User: Here is the target, an acyl-CoA thioesterase from Pseudomonadota: MSVENGADIRREDFGYRLQIPTRWEDCDAYGHVNNVVYYSWFDTAVTRMLYERGVISLHESPAIGLCVESHCTYYKPVEFPQEIEARVRVGRAGSKSLRYEIALFLEGEDSPAASGYFVHVFVDRHTRRSTPLSGAARGAIADLVVAG

And here is the starting design, a 94-residue minibinder: GLDPDIEYYESEDLLFARISLSRDEMQDLLREFLGEDFDLFDDDVDYEELAEGLYRIVEYFFRNYFGLPFDGPLRVYLRPFEDYYVIIIRQFKR

Predicted starting complex, target first:
């Protein structure tokens, strides 16, 4: 069965949530939020989650996280002044990579407005090589990892 | 032969850059750093290898186009579009 509106994607399957207000400046002439802004919402939710859990810092960066793959499926338009309930889970936690899965919901709607994923890999600044996440970082997100 | 389309904003506290590269330009840059056998369009792209190549590309842009120190916290995003790739860089300068 093919569900093109994302009806099989449910809020309760995502352990992290963040409320994000829409911005008037992000809308096109017809009042719809520009599709590229959806990636910004994904980034906001993932980045805030990582910051809140201490995985990333604003002051020190011995390794940098690179989002090497991203995808967004758009189901319905979003308009100002709607608010987005962003939901994040970790669909895959490898030794050196993380796949974040994100869904964006509108108030009162059970199916999402959009869904997608980011794949992050961390690269050590000095070696220029990919580097594993610390045990502390892995522990900090363990509750968000879902079984495949 | 590189001809990127660059949008760039810098303030005292923040750097933002958006670099648009054709599919061929992105492939050529990755191959320069990763070797001629690397193929971005392979179904089985190694994410660790891609990340290492992308890191080298970002470092290259800092040195050759921005003229800025390649240090401090930053985040990098590779976003594919139908005919091109966009590299988005955000850096906090504090």
């Amino acid at each position: 069965m093919s569900v093109e509106n994302g009806a099989d994607i449910r809020r309760e399957d995502f352990g992290y949530r963040l409320q994000i207000p829409t911005r008037w400046e992000d809308c096109d002439a017809y009042g719809h939020v520009n599709n590229v802004v959806y990636y910004s919402w994904f980034d906001t939710a993932v980045t805030r989650m990582l910051y809140e859990r201490g995985v990333i810092s604003l002051h020190e960066s011995p390794a940098i996280g690179l989002c090497v793959e991203s995808h967004c499926t758009y189901y319905k338009p979003v308009e100002f002044p709607q608010e987005i309930e962003a939901r994040v889970r970790v669909g895959r936690a490898g030794s050196k990579s993380l796949r974040y899965e994100i869904a964006l919901f509108l108030e009162g709607e059970d199916s999402p407005a959009a869904s997608g994923y980011f794949v992050h890999v961390f690269v050590d600044r000095h070696t220029r090589r990919s580097t594993p996440l610390s045990g502390a970082a892995r522990g900090a997100i363990a509750d968000l990892v879902v079984a495949g | 032969g590189l001809d990127p389309d660059i949008e760039y904003y810098e303030s005292e506290d923040l750097l933002f850059a958006r670099i648009s590269l054709s599919r061929d330009e992105m492939q050529d840059l990755l191959r320069e750093f990763l070797g001629e056998d690397f193929d971005l369009f392979d179904d089985d792209v190694d994410y660790e290898e891609l990340a290492e190549g992308l890191y080298r590309i970002v470092e290259y842009f800092f040195r050759n186009y921005f003229g800025l120190p390649f240090d401090g916290p930053l985040r990098v995003y590779l976003r594919p579009f139908e005919d091109y790739y966009v590299i988005i860089i955000r850096q906090f300068k504090r």

Where do they meet?

Advisor: The structures and binding changes here are all computed predictions, not lab measurements. The binder's third strand pairs with a target strand, with binder Val76 and Leu78 making backbone hydrogen bonds to target Cys67. The binder's second helix covers a hydrophobic patch formed by target Ile64, Leu66, Val68, Val119, Val121 and Val123. Around it, target Lys96, Arg125, Arg128 and Arg129 form a positively charged rim. Each design is compared with the reference, the best so far, beginning with this one.

User: Do F70P and Y77I improve recognition of the target?

Advisor: No, predicted recognition worsens greatly. In the reference, binder Phe70 hydrogen-bonds through its backbone to target Arg125, while binder Tyr77 hydrogen-bonds to target Asp43 and rests against Cys67 and Phe118. The variant cannot be placed reliably, so neither mutation can be singled out.

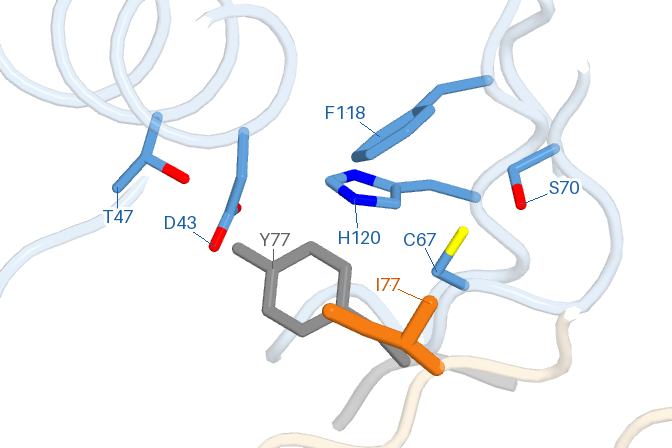
Y77I near target Asp43, Cys67 and Phe118, with the old side chain gray, the new one orange and target residues blue. Each close-up shows one of several predicted models, with close polar atoms joined by dashes; a bond that most other predictions lack is treated as absent in the text.

User: Is the P73N variant a poorer binder than the reference?

Advisor: No, it is predicted to be about equivalent, and is not kept. Binder Pro73, on the third strand, lies against the target loop at Leu58, His59 and Ser61, which asparagine only grazes. Gains elsewhere, including a backbone hydrogen bond to target Ser70, may offset the lost packing.

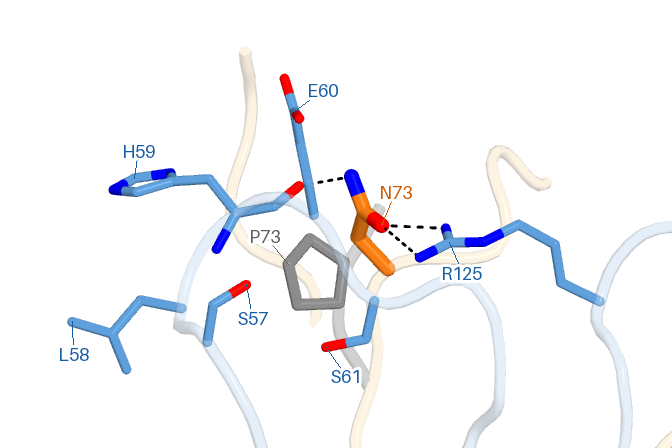
P73N beside target Leu58, His59 and Ser61.

User: Describe how the variant with E52L, R79G and R94K binds.

Advisor: It is predicted to bind more weakly than the reference. Binder Glu52 hydrogen-bonds to the backbone and side chain of target Ser130; leucine touches target Val123 and Arg129 but cannot replace those bonds. Binder Gly79 gives up arginine's contact with target Tyr39, and position 94 has no lasting contact either way. Either loss could matter.

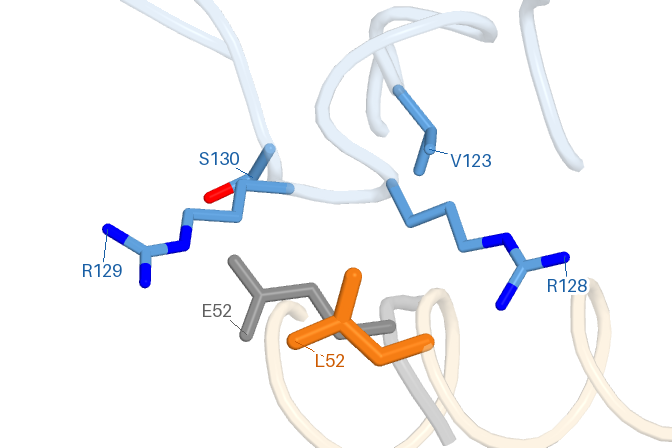
E52L among target Val123, Arg129 and Ser130.

User: If a variant with E52A, F70R and R75N were made, would it lose grip?

Advisor: Yes, its predicted grip loosens sharply, leaving no dependable arrangement. Binder Ala52 cannot make glutamate's bonds to target Ser130, binder Arg70 brings positive charge near target Arg125, and R75N shortens a side chain resting on target Thr47. Any of these might contribute.

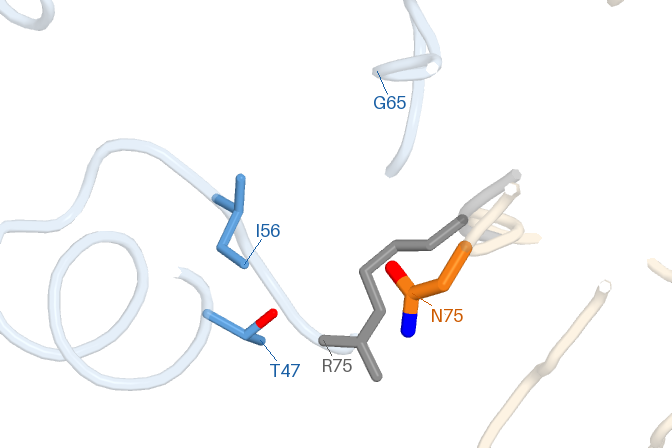
R75N laid onto the reference pose, near target Thr47, Ile56 and Gly65.

User: Do E59V, R75A and L78S confer improved recognition?

Advisor: No, recognition is predicted to be far worse, and the binder's placement is uncertain. In the reference, binder Glu59 forms a salt bridge with target Arg128, while binder Arg75 and Leu78 touch target Thr47 and Val68 respectively. Removing a charge pair and shrinking two strand side chains plausibly weakens both helix and strand contacts.

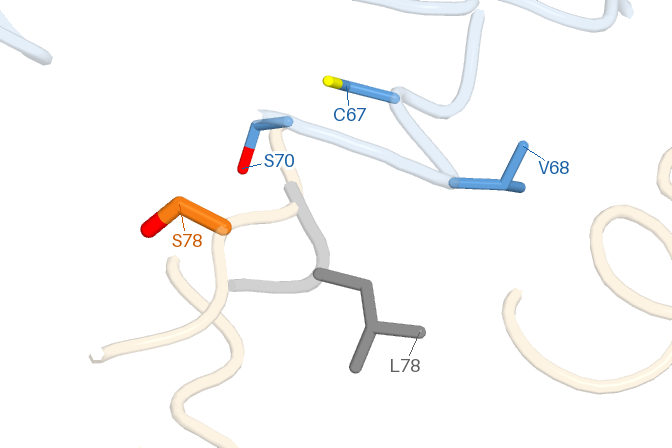
L78S laid onto the reference pose, by target Cys67, Val68 and Ser70.

User: Do E59V and Y77R make a poorer binder?

Advisor: Yes, a far poorer one in the prediction, with no trustworthy bound structure. Binder Val59 cannot pair with target Arg128. Binder Arg77 might suit target Asp43, but it also puts charge where tyrosine meets the nonpolar target residues Cys67 and Phe118.

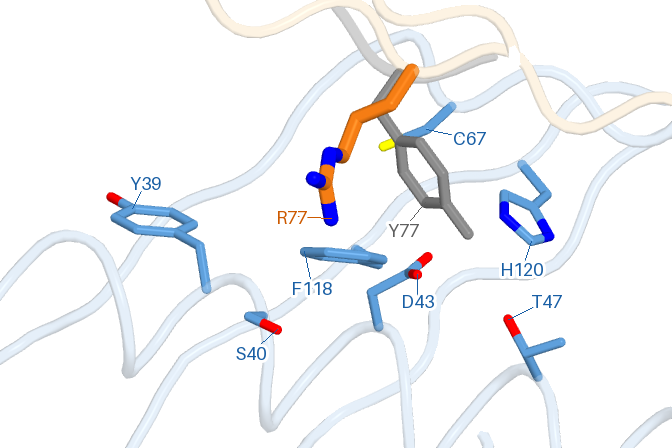
Y77R near target Asp43, Cys67 and Phe118.

User: How does the design with A51D, D71N and L78K compare?

Advisor: It is expected to bind much more weakly, and its position is unresolved. Binder Ala51 and Leu78 sit against target Val121 and Val68 in the reference, so both new charges would face hydrophobic surface, where shedding water is probably costly. Binder Asp71, in a loop, only brushes target Arg125.

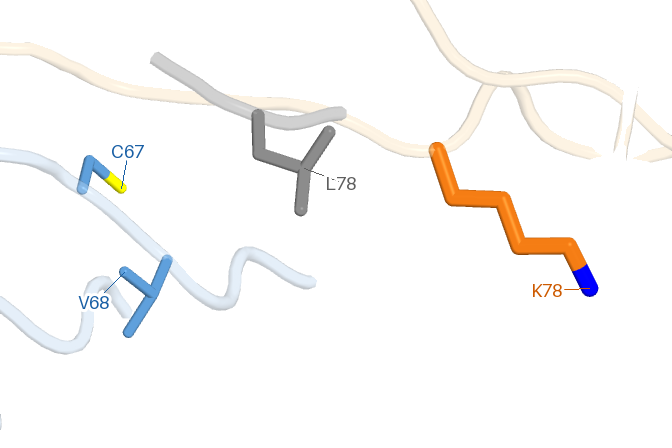
L78K laid onto the reference pose, beside target Cys67 and Val68.

User: Would E52L, R56W and L74S loosen the grip?

Advisor: Yes, the modelled grip loosens. Binder Trp56 keeps arginine's contact with target Arg128 without the like charge. However, binder Leu52 again lacks the bonds to target Ser130, and binder Ser74 scarcely reaches target Ile64, which leucine covers. These losses may outweigh any relief from repulsion.

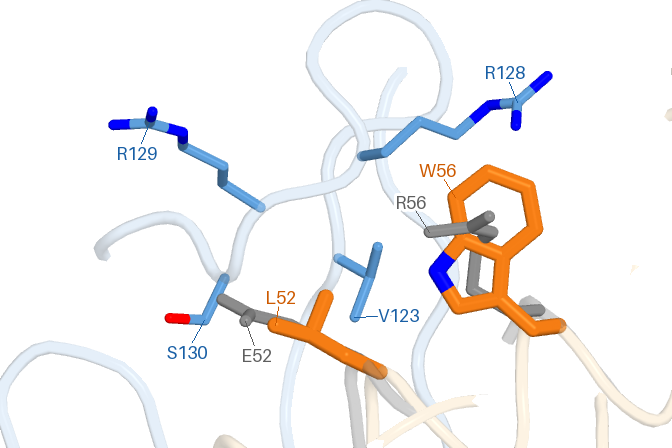
E52L and R56W near target Arg128, Arg129 and Ser130.

User: Do A51V and E59I improve recognition?

Advisor: No, computed recognition falls steeply, with no reliable fit to inspect. Binder Ala51 faces target Val121, where branched valine may crowd the helix, and binder Ile59 cannot form the salt bridge to target Arg128. Their effects cannot be separated.

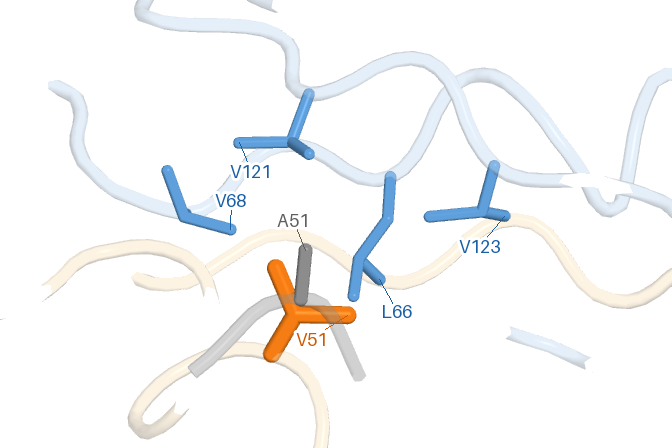
A51V among target Leu66, Val68, Val121 and Val123.

User: Is the variant with E59Q and D71Y a poorer binder?

Advisor: Yes, it is predicted to be much poorer, and no clear binding mode emerges. Binder Gln59 keeps glutamate's size but not the charge that attracts target Arg128. Binder Tyr71 adds bulk to a loop that skims target Arg125. Either could be responsible.

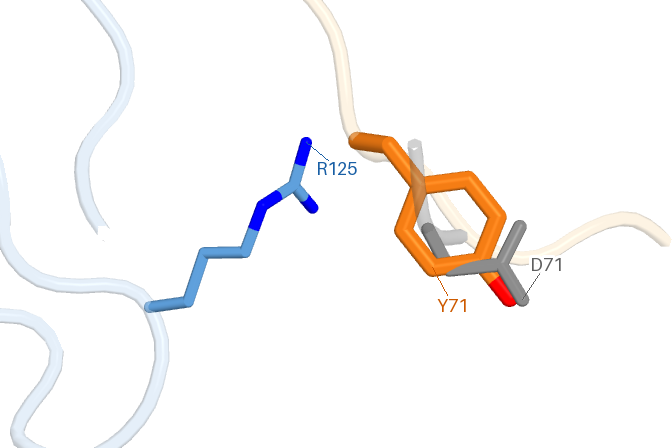
D71Y laid onto the reference pose, next to target Arg125.

User: Describe how Y55M binds compared with the reference.

Advisor: It binds more weakly in the prediction. Binder Tyr55, on the second helix, contacts target Ile64, Val123, Arg125 and Arg128 and hydrogen-bonds to the Arg125 backbone. Methionine keeps most of that packing and adds target Leu66, but loses Arg125. This suggests the ring and hydroxyl suit the boundary between patch and rim.

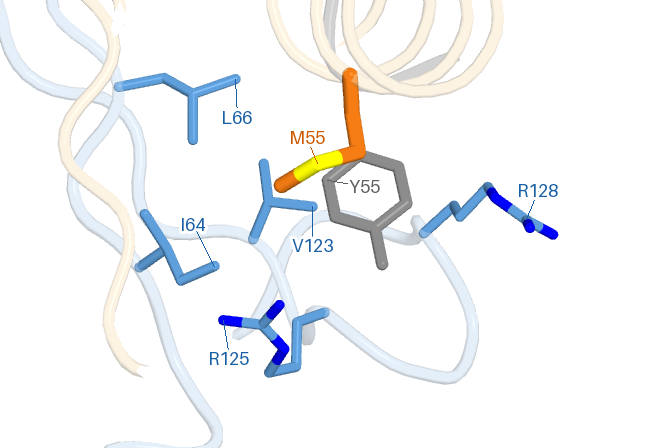
Y55M among target Ile64, Leu66, Val123, Arg125 and Arg128.

User: Would a variant with D28R and Y77I lose grip?

Advisor: No, its predicted grip tightens, and it becomes the reference. Binder Ile77 loses tyrosine's hydrogen bond but still meets target Asp43, Cys67 and Phe118. Binder Arg75 gains a salt bridge to target Asp43, and binder Leu78 a backbone hydrogen bond to target Ser70. Binder position 28, on the first helix, makes no lasting contact, so its role is unexplained. Y77I fares badly alongside F70P, so its effect seems to depend on context.

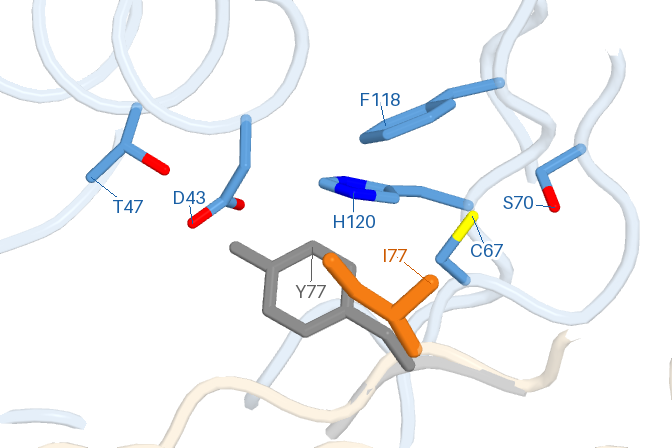
Y77I near target Asp43, Cys67, Ser70 and Phe118.

User: Does E59W confer improved recognition?

Advisor: No, predicted recognition worsens. The salt bridge from binder Glu59 to target Arg128 disappears, and tryptophan finds no stable contact. As a lone mutation, this supports a role for negative charge here.

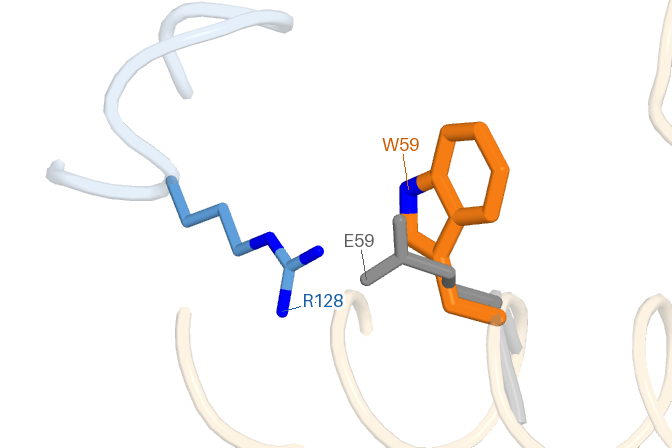
E59W beside target Arg128.

User: Do R63E and L74E make a poorer binder?

Advisor: Yes, a poorer one by prediction. R63E removes a like charge near target Arg128, but the glutamate finds no steady partner. Binder Glu74 keeps little of leucine's contact with target Ile64, a plausible cost that echoes the serine tried there.

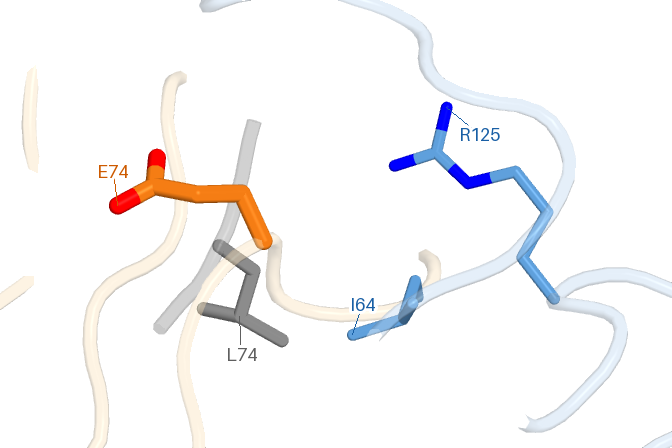
L74E near target Ile64 and Arg125.

User: How does L74W bind relative to the reference?

Advisor: Its computed binding is weaker. Binder Trp74 still touches target Ile64 and also reaches Leu66, so the contacts do not explain the decline. The large ring may fit less comfortably than leucine.

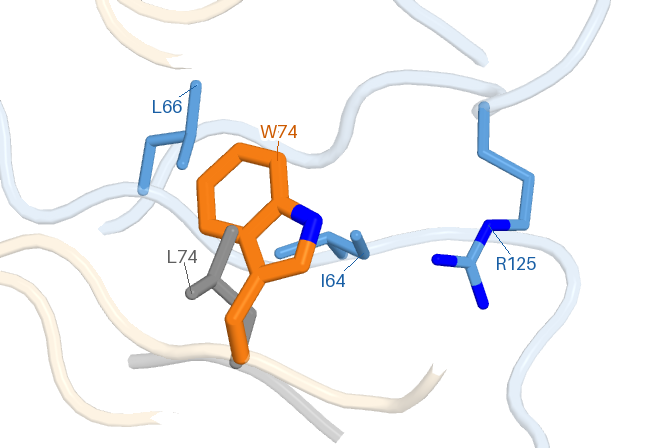
L74W beside target Ile64, Leu66 and Arg125.

User: If Y47L were made, would it lose grip?

Advisor: No, its grip is expected to tighten, making it the reference. Binder Tyr47, on the second helix, touches target Val68, Glu69 and Val119 and hydrogen-bonds to Glu69; leucine retains only Val68. Fewer contacts do not account for a gain, though a smaller hydrophobic side chain may seat more easily.

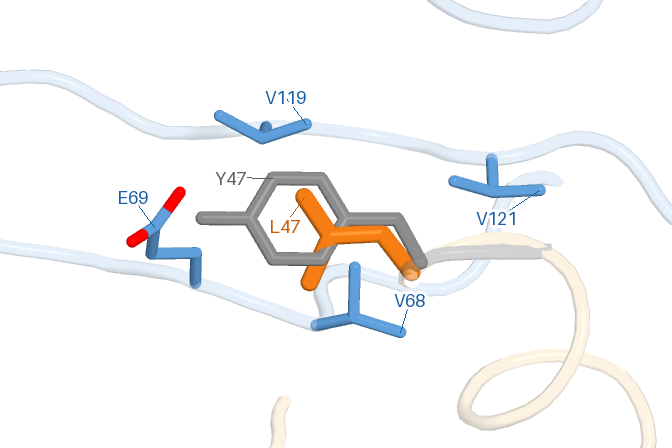
Y47L near target Val68, Glu69 and Val119.

User: Do F70P, P73N and R75S improve recognition?

Advisor: Yes, predicted recognition improves, and all three are kept. Binder Pro70 preserves the backbone bond to target Arg125. Where proline only rests against the target loop, binder Asn73 hydrogen-bonds to the backbones of target Ser57 and Leu58. Binder Ser75 gives up arginine's contact with target Thr47, while binder Gly72 and Leu78 gain backbone bonds to target Glu60 and Ser70. The added bonds may explain the gain, but no mutation is isolated, and P73N alone changes little in the starting design.

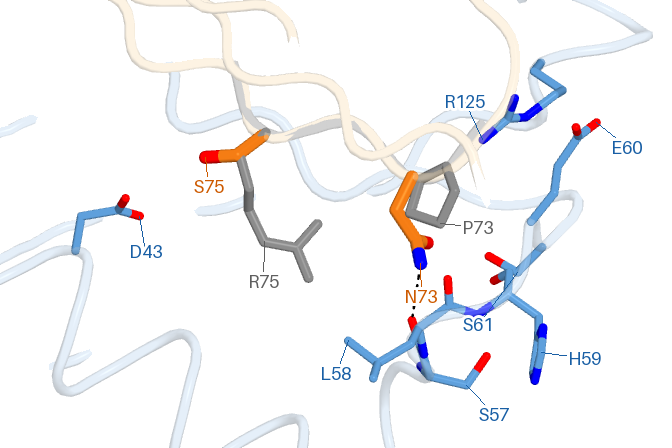
P73N and R75S near target Asp43, Ser57, Leu58 and Glu60.

User: Is the variant with I77L and F92V a poorer binder?

Advisor: No, it is modelled as roughly equivalent, so the reference stays. Binder Leu77 keeps target Cys67 and Phe118 but leaves Asp43, and F92V, on the fourth strand, removes a faint touch on target Leu58. The retained nonpolar contacts may be enough.

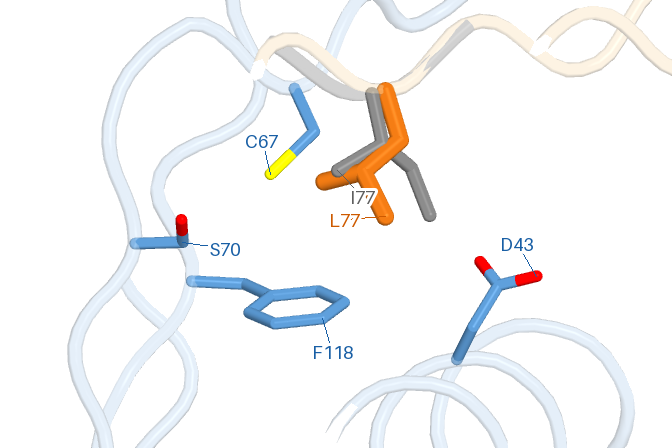
I77L near target Asp43, Cys67 and Phe118.

User: Which design is best overall, and what does this target want?

Advisor: The best carries D28R, Y47L, F70P, P73N, R75S and Y77I, and is predicted to bind far better than the start, with a confidently modelled interface.

Its sequence is: GLDPDIEYYESEDLLFARISLSRDEMQRLLREFLGEDFDLFDDDVDLEELAEGLYRIVEYFFRNYFGLPPDGNLSVILRPFEDYYVIIIRQFKR

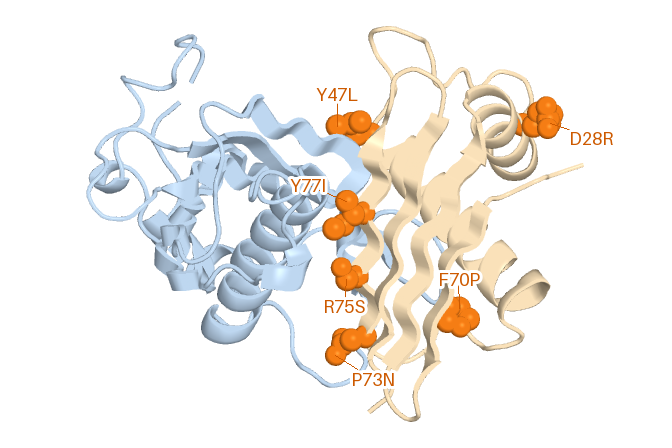
The final complex, with the target pale blue, the binder pale orange and side chains that differ from the start as orange spheres.

The predictions favor a binder strand paired with target Cys67 through positions 76 and 78, beside closely fitted hydrophobic side chains. On the binder, that means leucine at 47 against target Val68, leucine at 74 against target Ile64, isoleucine or leucine at 77 against target Phe118, and probably a small alanine at 51 against target Val121.

At the rim, they favor binder Glu52 bonding to target Ser130, binder Tyr55 reaching target Arg125, and binder Glu59 pairing with target Arg128. Binder Asn73, together with Pro70 and Ser75, suits the target loop around Leu58.

They argue against removing those glutamates, enlarging Leu74 to tryptophan, or putting polar or charged side chains at binder positions 51, 74 and 78. Much of this rests on combined mutations, and context matters: F70P and Y77I fare badly as a pair in the starting design, yet both belong to the design with the best predicted binding.